# Tuning a nanobody against a Rhodococcus NTF2 family protein

The target is a Rhodococcus protein of the nuclear transport factor 2 (NTF2) family, possibly a single domain of it. The site combines a helical stretch, neighboring strands and loops, with both hydrophobic and charged side chains. Nothing here is measured in a lab: the structures and the effects of all replacements are computed.

Target sequence: MTNVMSNLTTTEEQIQWLTDRAQIHDLVLQYARTADTKDYQGYANLFTDDGRILWPHGQIDKKDIARSIAVILGPFERTHHLFANIGIEIEGDVARSNHYLQAVHVESAENSGDHADIGGWYNNHYRRTPDGWKIVSVELNFIWSGGSEFNPGNPAQ

Starting nanobody: DVQLVESGGGLVQPGGSLRLSCAASGDISFILEMGWYRQAPGKQRELVATIGVLGAKYYADSVKGRFTISRDNAKNTVYLQMNSLRPEDTAVYYCNAEVIRSTDDDGDYWGQGTLVTVSS

Predicted structure:
């Protein structure tokens, strides 16, 4: 109820909700942009000091985010993260989002038709800080993967 | 503390196959990358194959098409399927993992090695 604009009673509350939503939406976009431009420190700076990445079989705390993403994504010459179906719910100084991901991973630009892809959706949590909204956690839920195996030595499996 | 334990080495004839396994355990928050290196007597340790958490794979040119690396993230385990083995594949094979620890900063960890011998 309090996480949708139509339930707010004052213009000031409605403007705050619009501003908050825009900032959180920008965090979702910057998450993709920093990853795809290989700005891994900028990626890590989107997170709160206690922020983390939740992986199905582990987690990465804020202090390790920049280096970890560099190791995970760096082997690909190009990546392309596309987010859609973005839902944002705001309650005071905390928020959450749910959005779809399609990510394309290209090992070599010279052979860009060879790419490995994943699809899924994110559940993210956010907190308002003195420096604006920041990401508290991301949780990627994998739905599918596909595309080319990398390197000529990989058997088709 | 982090421990890597290899298994699956042995003696095999040329043209044969072996499957190596390596399980990681201990103070692990996340494993960024796993891989296999090998060292023949009198030679430098060399990269054989690596695999990232998203499945990005690298193979040394000498093993492409014959070896397949795979990873089970739920078990913190990496595998190396070695087919069409040749005498020059004879080496001690070492498991490697780049690990984020629950209590400390990350680091590289190595197993004790498993011997693979390819001979008639």
């Amino acid at each position: 109820m309090t996480n949708v604009m139509s339930n707010l009673t004052t213009t000031e509350e409605q403007i705050q909700w619009l501003t908050d939503r825009a900032q959180i939406h920008d965090l979702v976009l910057q998450y993709a942009r920093t990853a795809d431009t290989k700005d891994y420190q900028g990626y890590a700076n989107l997170f709160t000091d206690d922020g983390r990445i939740l992986w199905p079989h582990g987690q990465i705390d804020k202090k390790d985010i920049a280096r970890s993403i560099a190791v995970i994504l760096g082997p690909f010459e190009r990546t392309h993260h596309l987010f859609a179906n973005i839902g944002i719910e705001i309650e005071g100084d905390v928020a959450r989002s749910n959005h779809y991901l399609q990510a394309v991973h290209v090992e070599s630009a010279e052979n860009s038709g060879d790419h490995a892809d994943i699809g899924g959706w994110y559940n993210n949590h956010y907190r308002r800080t003195p420096d604006g909204w920041k990401i508290v956690s991301v949780e990627l839920n994998f739905i599918w993967s596909g595309g080319s195996e990398f390197n000529p030595g990989n058997p088709a499996q | 503390d982090v421990q890597l334990v290899e298994s699956g080495g042995g003696l095999v004839q040329p043209g044969g196959s072996l499957r190596l396994s390596c399980a990681a355990s201990g103070d692990i928050s996340f494993i960024l990358e796993m891989g296999w290196y090998r060292q023949a007597p009198g030679k430098q340790r060399e990269l054989v194959a690596t695999i990232g958490v998203l499945g990005a794979k690298y193979y040394a040119d000498s093993v492409k098409g014959r070896f397949t690396i795979s990873r089970d993230n739920a078990k913190n385990t990496v595998y190396l399927q070695m087919n069409s083995l040749r005498p020059e594949d004879t080496a001690v094979y070492y498991c490697n993992a780049e690990v984020i620890r629950s209590t400390d900063d990350d680091g590289d960890y190595w197993g004790q090695g498993t011997l693979v011998t390819v001979s008639s």

Residues are numbered sequentially along each chain, rather than by an antibody scheme.

At the start, the binder's CDR1 loop (S29, F30, L32) meets the target's W55, Q59, I60, V71 and I72. In CDR2, binder V53 and L54 also rest on target W55 and I72, while in CDR3, binder E98 and D106 form salt bridges with target R67.

## Trial 1: L32V/Y58V/Y59F

What does L32V in CDR1 do alongside Y58V/Y59F in CDR2?

Result: Predicted affinity is lower, so the starting design stays. The shorter V32 still reaches target V71 and I72 but no longer S68. Binder V58 and F59 find contacts along the target's E149–P152 loop, but the binder shifts, and its S29 loses a hydrogen bond to target Q59. The new contacts apparently fail to repay the losses.

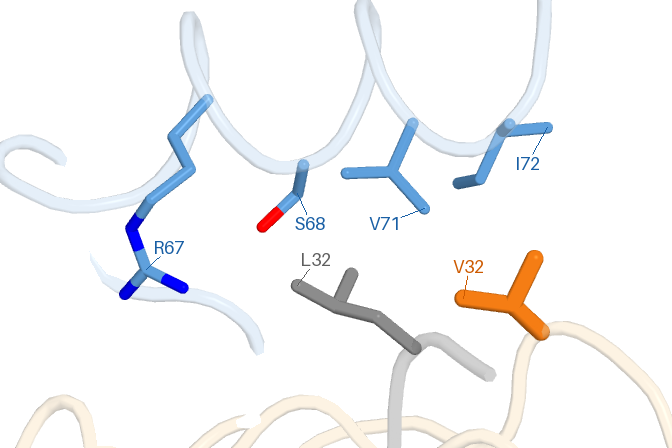
Binder L32V near target R67, S68, V71 and I72, with the old side chain gray, the new one orange and target residues blue. The close-ups each come from a single predicted structure, whose polar contacts are dashed; the text goes by what most predictions agree on, which may be fewer bonds.

## Trial 2: E98D/D106A

How does CDR3 respond to E98D/D106A, which shortens one acid and removes another?

Result: The pair is predicted to be beneficial and is carried forward. Binder D98 keeps the salt bridge to target R67, though it no longer touches V71. Binder A106 gives up the second bridge, and binder D104 gains a backbone hydrogen bond to target K63. One acid may be enough for this arginine, but neither replacement is tested alone.

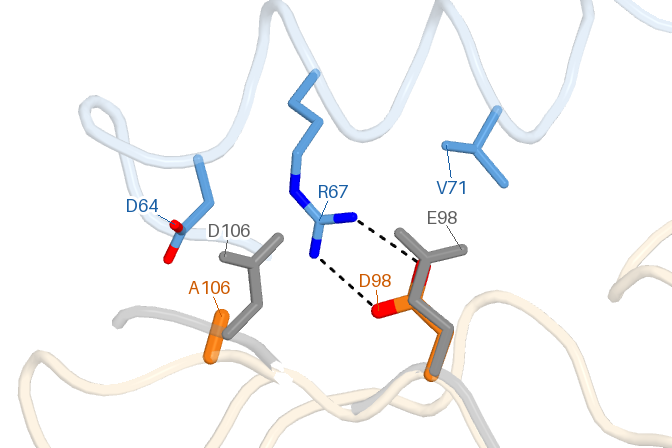
Binder E98D/D106A beside target D64, R67 and V71.

## Trial 3: S29N/L32F/Y58W

What happens with three larger side chains, S29N/L32F/Y58W?

Result: Predicted affinity is much lower than for the best design so far. Binder N29 keeps only one of serine's two hydrogen bonds to the backbone of target Q59, and binder I100 loses target I60. F32 and W58 touch the same target residues as their predecessors, so the contacts only partly explain the fall.

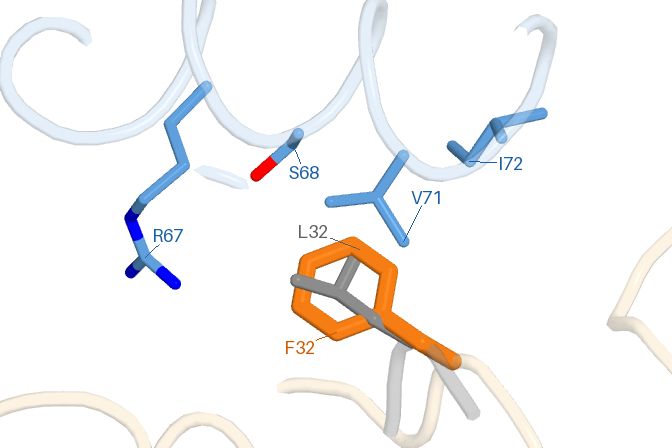
Binder L32F near target R67, S68, V71 and I72.

## Trial 4: V53I/D104G

What comes of V53I in CDR2 with D104G in CDR3?

Result: The combination is predicted to be damaging. Although larger, binder I53 loses target W55 and keeps only I72. Binder G104 loses the hydrogen bond to target K63 and merely grazes it. Either loss could be responsible.

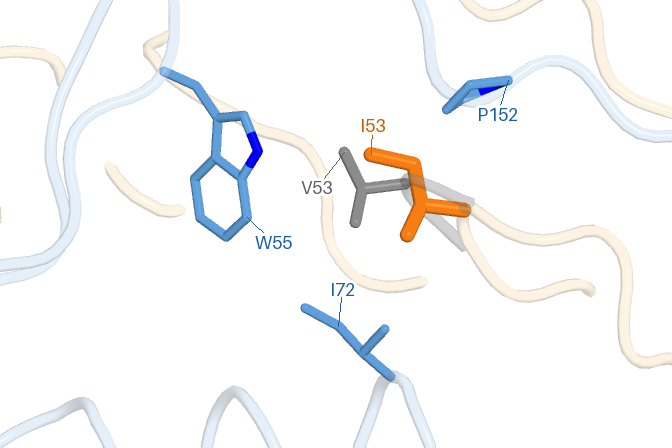
Binder V53I with target W55, I72 and P152.

## Trial 5: V53G/A56G/Y59G

How does CDR2 fare with three glycines, V53G/A56G/Y59G?

Result: This is predicted to be strongly deleterious. Binder position 53 leaves target W55 and I72, position 56 only brushes P75 and F76, and position 59 loses its hydrogen bond to N151. Glycine removes hydrophobic surface and loosens the backbone, and both probably cost here.

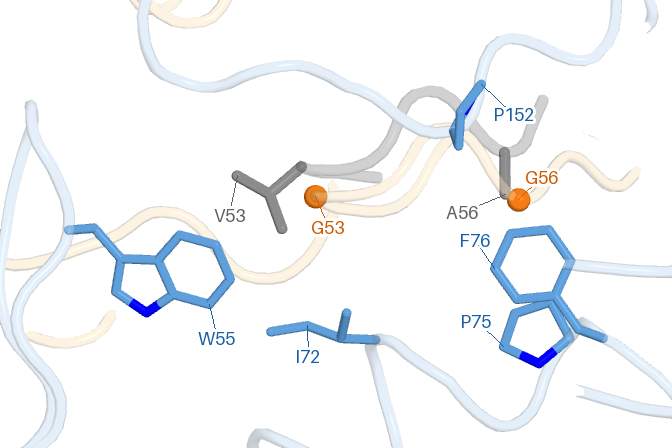
Binder A56G/V53G among target W55, I72, P75, F76 and P152.

## Trial 6: L32N/L54F

What if two leucines turn polar and aromatic, as in L32N/L54F?

Result: Predicted affinity drops steeply, and the binder has no reliable placement. Previously, binder L32 covered target S68, V71 and I72, and binder L54 lay against W55 and I72. An amide may suit that greasy surface poorly, or a rigid ring may not fit.

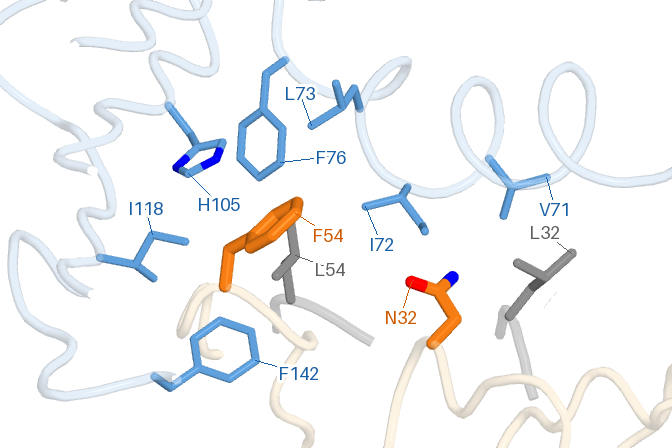
Binder L54F/L32N near target V71, I72, L73, F76 and H105.

## Trial 7: S29N/Y58D/D98F

What follows from S29N/Y58D/D98F, one replacement in each CDR?

Result: The set is predicted to be deleterious. Binder F98 lies on target R67, S68 and V71 but cannot form a salt bridge. As the binder moves, its N29 bonds to target H57 instead of Q59, its D58 loses steady contact, and its V53 and L54 leave target W55.

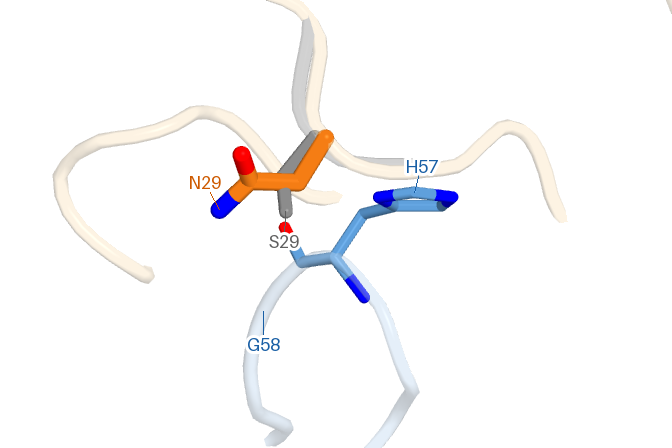
Binder S29N near target H57 and G58, with the old binder laid onto the new pose.

## Trial 8: Y59V/I100Y

How does Y59V/I100Y, removing a ring from CDR2 and adding one to CDR3, turn out?

Result: It is predicted to be severely damaging, leaving no trustworthy bound arrangement. Binder Y59 had a backbone hydrogen bond to target N151, and binder I100 sat against target I60 and D64. Tyrosine may be too bulky for that spot, though the cause is unresolved.

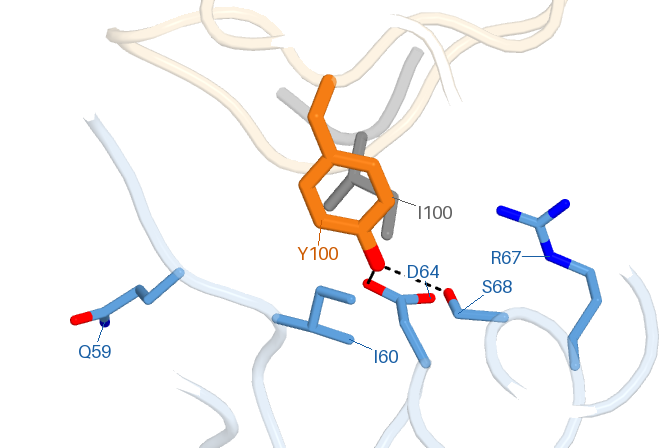
Binder I100Y beside target Q59, I60, D64 and R67.

## Trial 9: L32I/L54T/D104Y

What is the effect of L32I/L54T/D104Y?

Result: Predicted affinity is far lower, and the binder's position becomes uncertain. Both new residues at the leucine positions branch close to the backbone, and threonine offers target W55 and I72 less hydrophobic surface. Tyrosine also replaces the binder residue that bonded to target K63. Any of these could contribute.

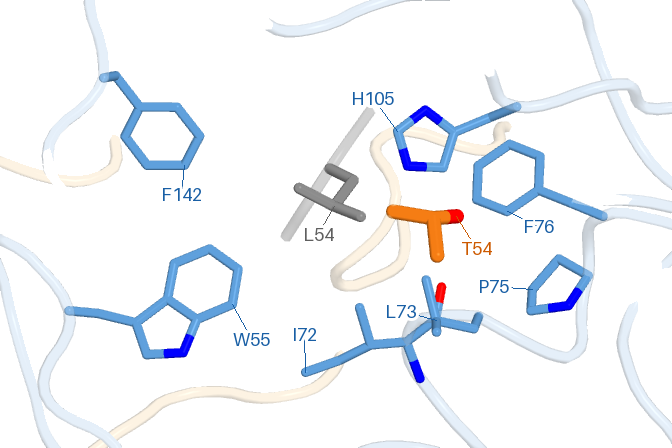
Binder L54T near target W55, I72, F76 and H105, with the variant laid onto the earlier design's pose.

## Trial 10: I100V/D104G/D105P

What does reshaping CDR3 with I100V/D104G/D105P achieve?

Result: All together, these are predicted to be advantageous, and they join the best design so far. Binder V100 keeps target D64 but releases I60, G104 retains the backbone hydrogen bond to target K63, and P105 makes no lasting contact. The contacts do not explain the gain; glycine and proline may favor a suitable loop shape. D104G also appears in trial 4, so its effect may depend on its companions.

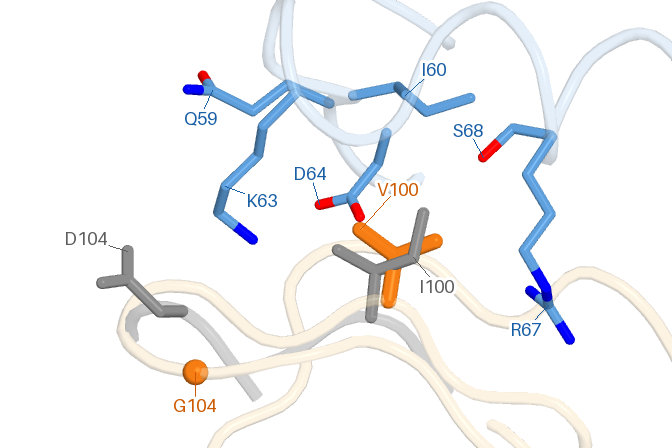
Binder I100V/D104G near target I60, K63, D64 and R67.

## Trial 11: S29L/L54M/G55T

Where does S29L in CDR1 lead with L54M/G55T in CDR2?

Result: The outcome is predicted to be highly deleterious, with no dependable model of the complex. In the best design so far, binder L54 nestles among target W55, I72, F76, H105 and F150, and flexible methionine may fill that space less well. Leucine at binder position 29 also lacks the hydroxyl that bonded to target Q59.

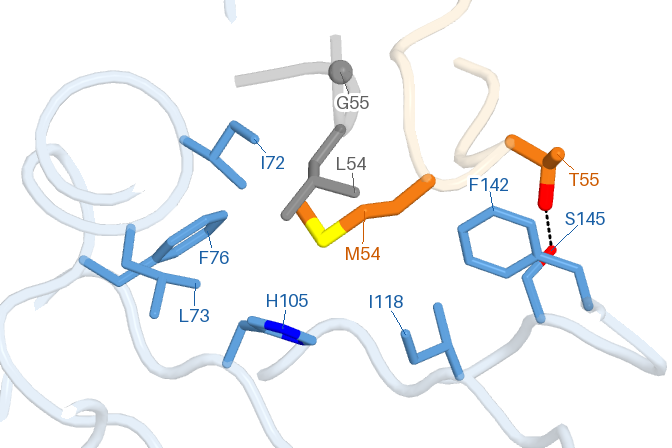
Binder L54M/G55T near target I72, L73, F76, H105 and F142.

## Trial 12: S29Q/L32F

What happens when only CDR1 changes, through S29Q/L32F?

Result: Predicted affinity falls sharply, and no convincing placement emerges. Glutamine may be too long to copy serine's bond to target Q59, and phenylalanine may crowd target V71 and I72. As in trial 3, the two positions change together, so their effects cannot be separated.

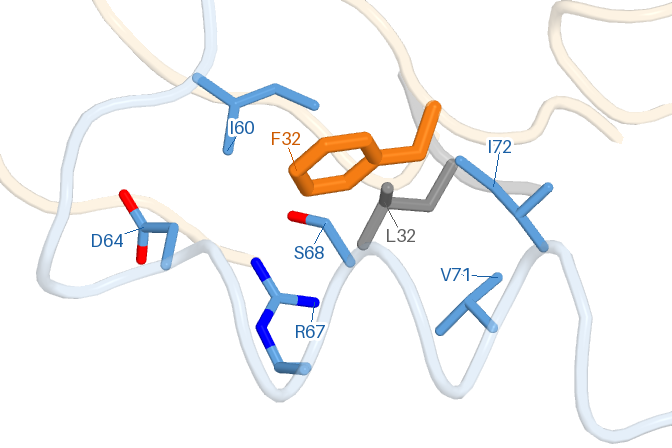
Binder L32F beside target R67, S68, V71 and I72.

## Trial 13: F30Y/V53N/A106H

How does the interface take the more polar F30Y/V53N/A106H?

Result: These are predicted to be very damaging, and the docking is unresolved. Binder F30 had touched target W55, G58, I60 and I72, and binder V53 had touched I72. Burying a hydroxyl or amide there could be costly. Binder A106 had only skimmed the target.

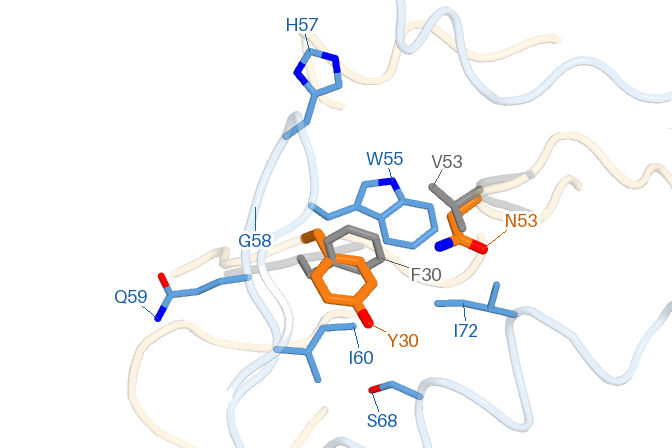
Binder F30Y/V53N near target W55, G58, I60 and I72, with the variant laid onto the earlier design's pose.

## Trial 14: F30L/V53I/D98V

What about three aliphatic replacements, F30L/V53I/D98V?

Result: Predicted affinity is much lower. Binder L30 loses target G58 and I72, although binder I53 gains W55. V98 cannot pair with target R67, and binder D108 takes over in a shifted pose that breaks the backbone-to-backbone bond between binder S29 and target Q59.

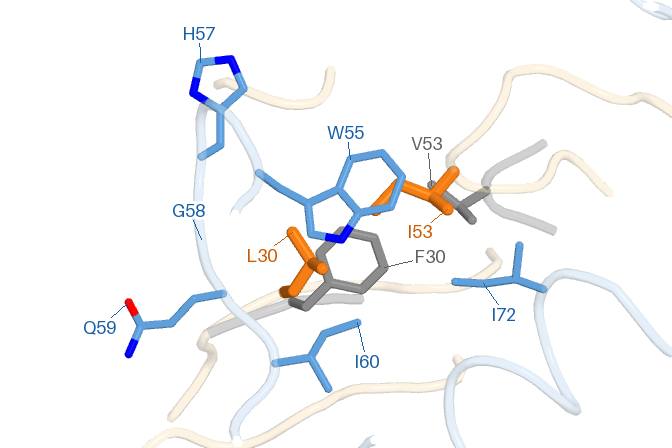
Binder F30L/V53I with target W55, G58, I60 and I72.

## Trial 15: S29G/G55K/D98F

What does S29G/G55K/D98F do?

Result: It is predicted to be strongly damaging. Binder G29 loses both bonds to target Q59, and binder K55 finds no steady partner. F98 rests on target R67 and S68 while binder D108 supplies the salt bridge. The binder again shifts, pulling its V53 off target I72 and its L54 off W55.

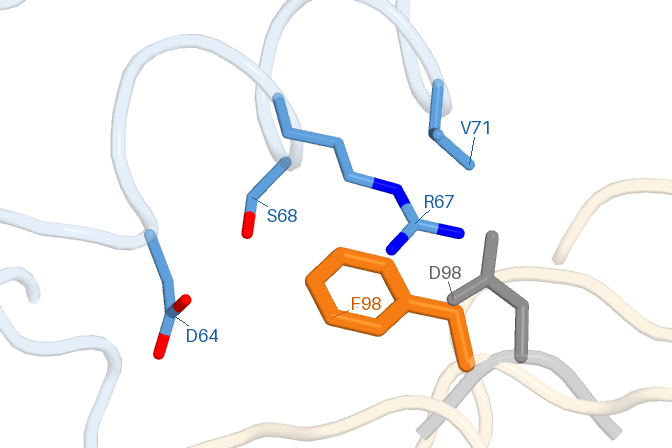
Binder D98F near target D64, R67, S68 and V71.

## The final design

The overall best comes from trial 10 and carries E98D/I100V/D104G/D105P/D106A, all in CDR3. Its interface is confidently modelled, and its predicted affinity is far higher than that of the starting design.

Final sequence: DVQLVESGGGLVQPGGSLRLSCAASGDISFILEMGWYRQAPGKQRELVATIGVLGAKYYADSVKGRFTISRDNAKNTVYLQMNSLRPEDTAVYYCNADVVRSTGPAGDYWGQGTLVTVSS

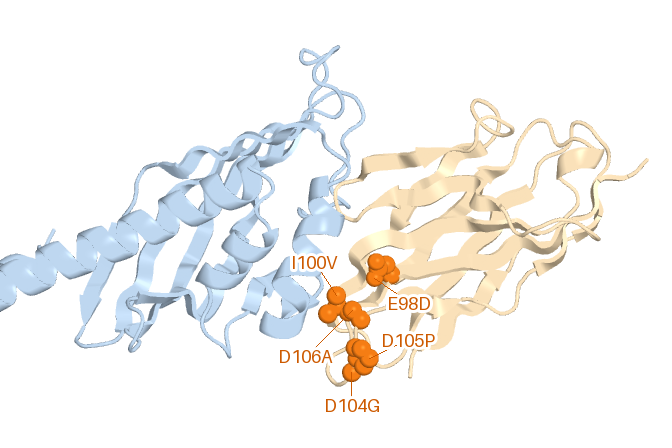
The whole final complex, with the target pale blue, the binder pale orange and side chains that differ from the start as orange spheres.

## What this target wants

Since every trial combines replacements, preferences at single positions are inferences. The predictions favor a closely fitted hydrophobic group around target W55 and I72: binder phenylalanine at 30, leucines at 32 and 54, and valine at 53, with alanine at 56 against target P75 and F76. Beside it, they favor serine at binder position 29, bonding twice to the backbone of target Q59.

In CDR3, they favor aspartate at 98 for target R67, a compact hydrophobic residue at 100 against D64, and a backbone hydrogen bond from 104 to K63. The best-ranked loop has glycine, proline and alanine in place of the acids at 104–106.

The predictions argue against polar or resized residues in the hydrophobic group, stripping CDR2 down to glycines, and giving up the binder's serine at 29 or its acid at 98. Every variant that shifts the binder ranks lower, even when it picks up new contacts.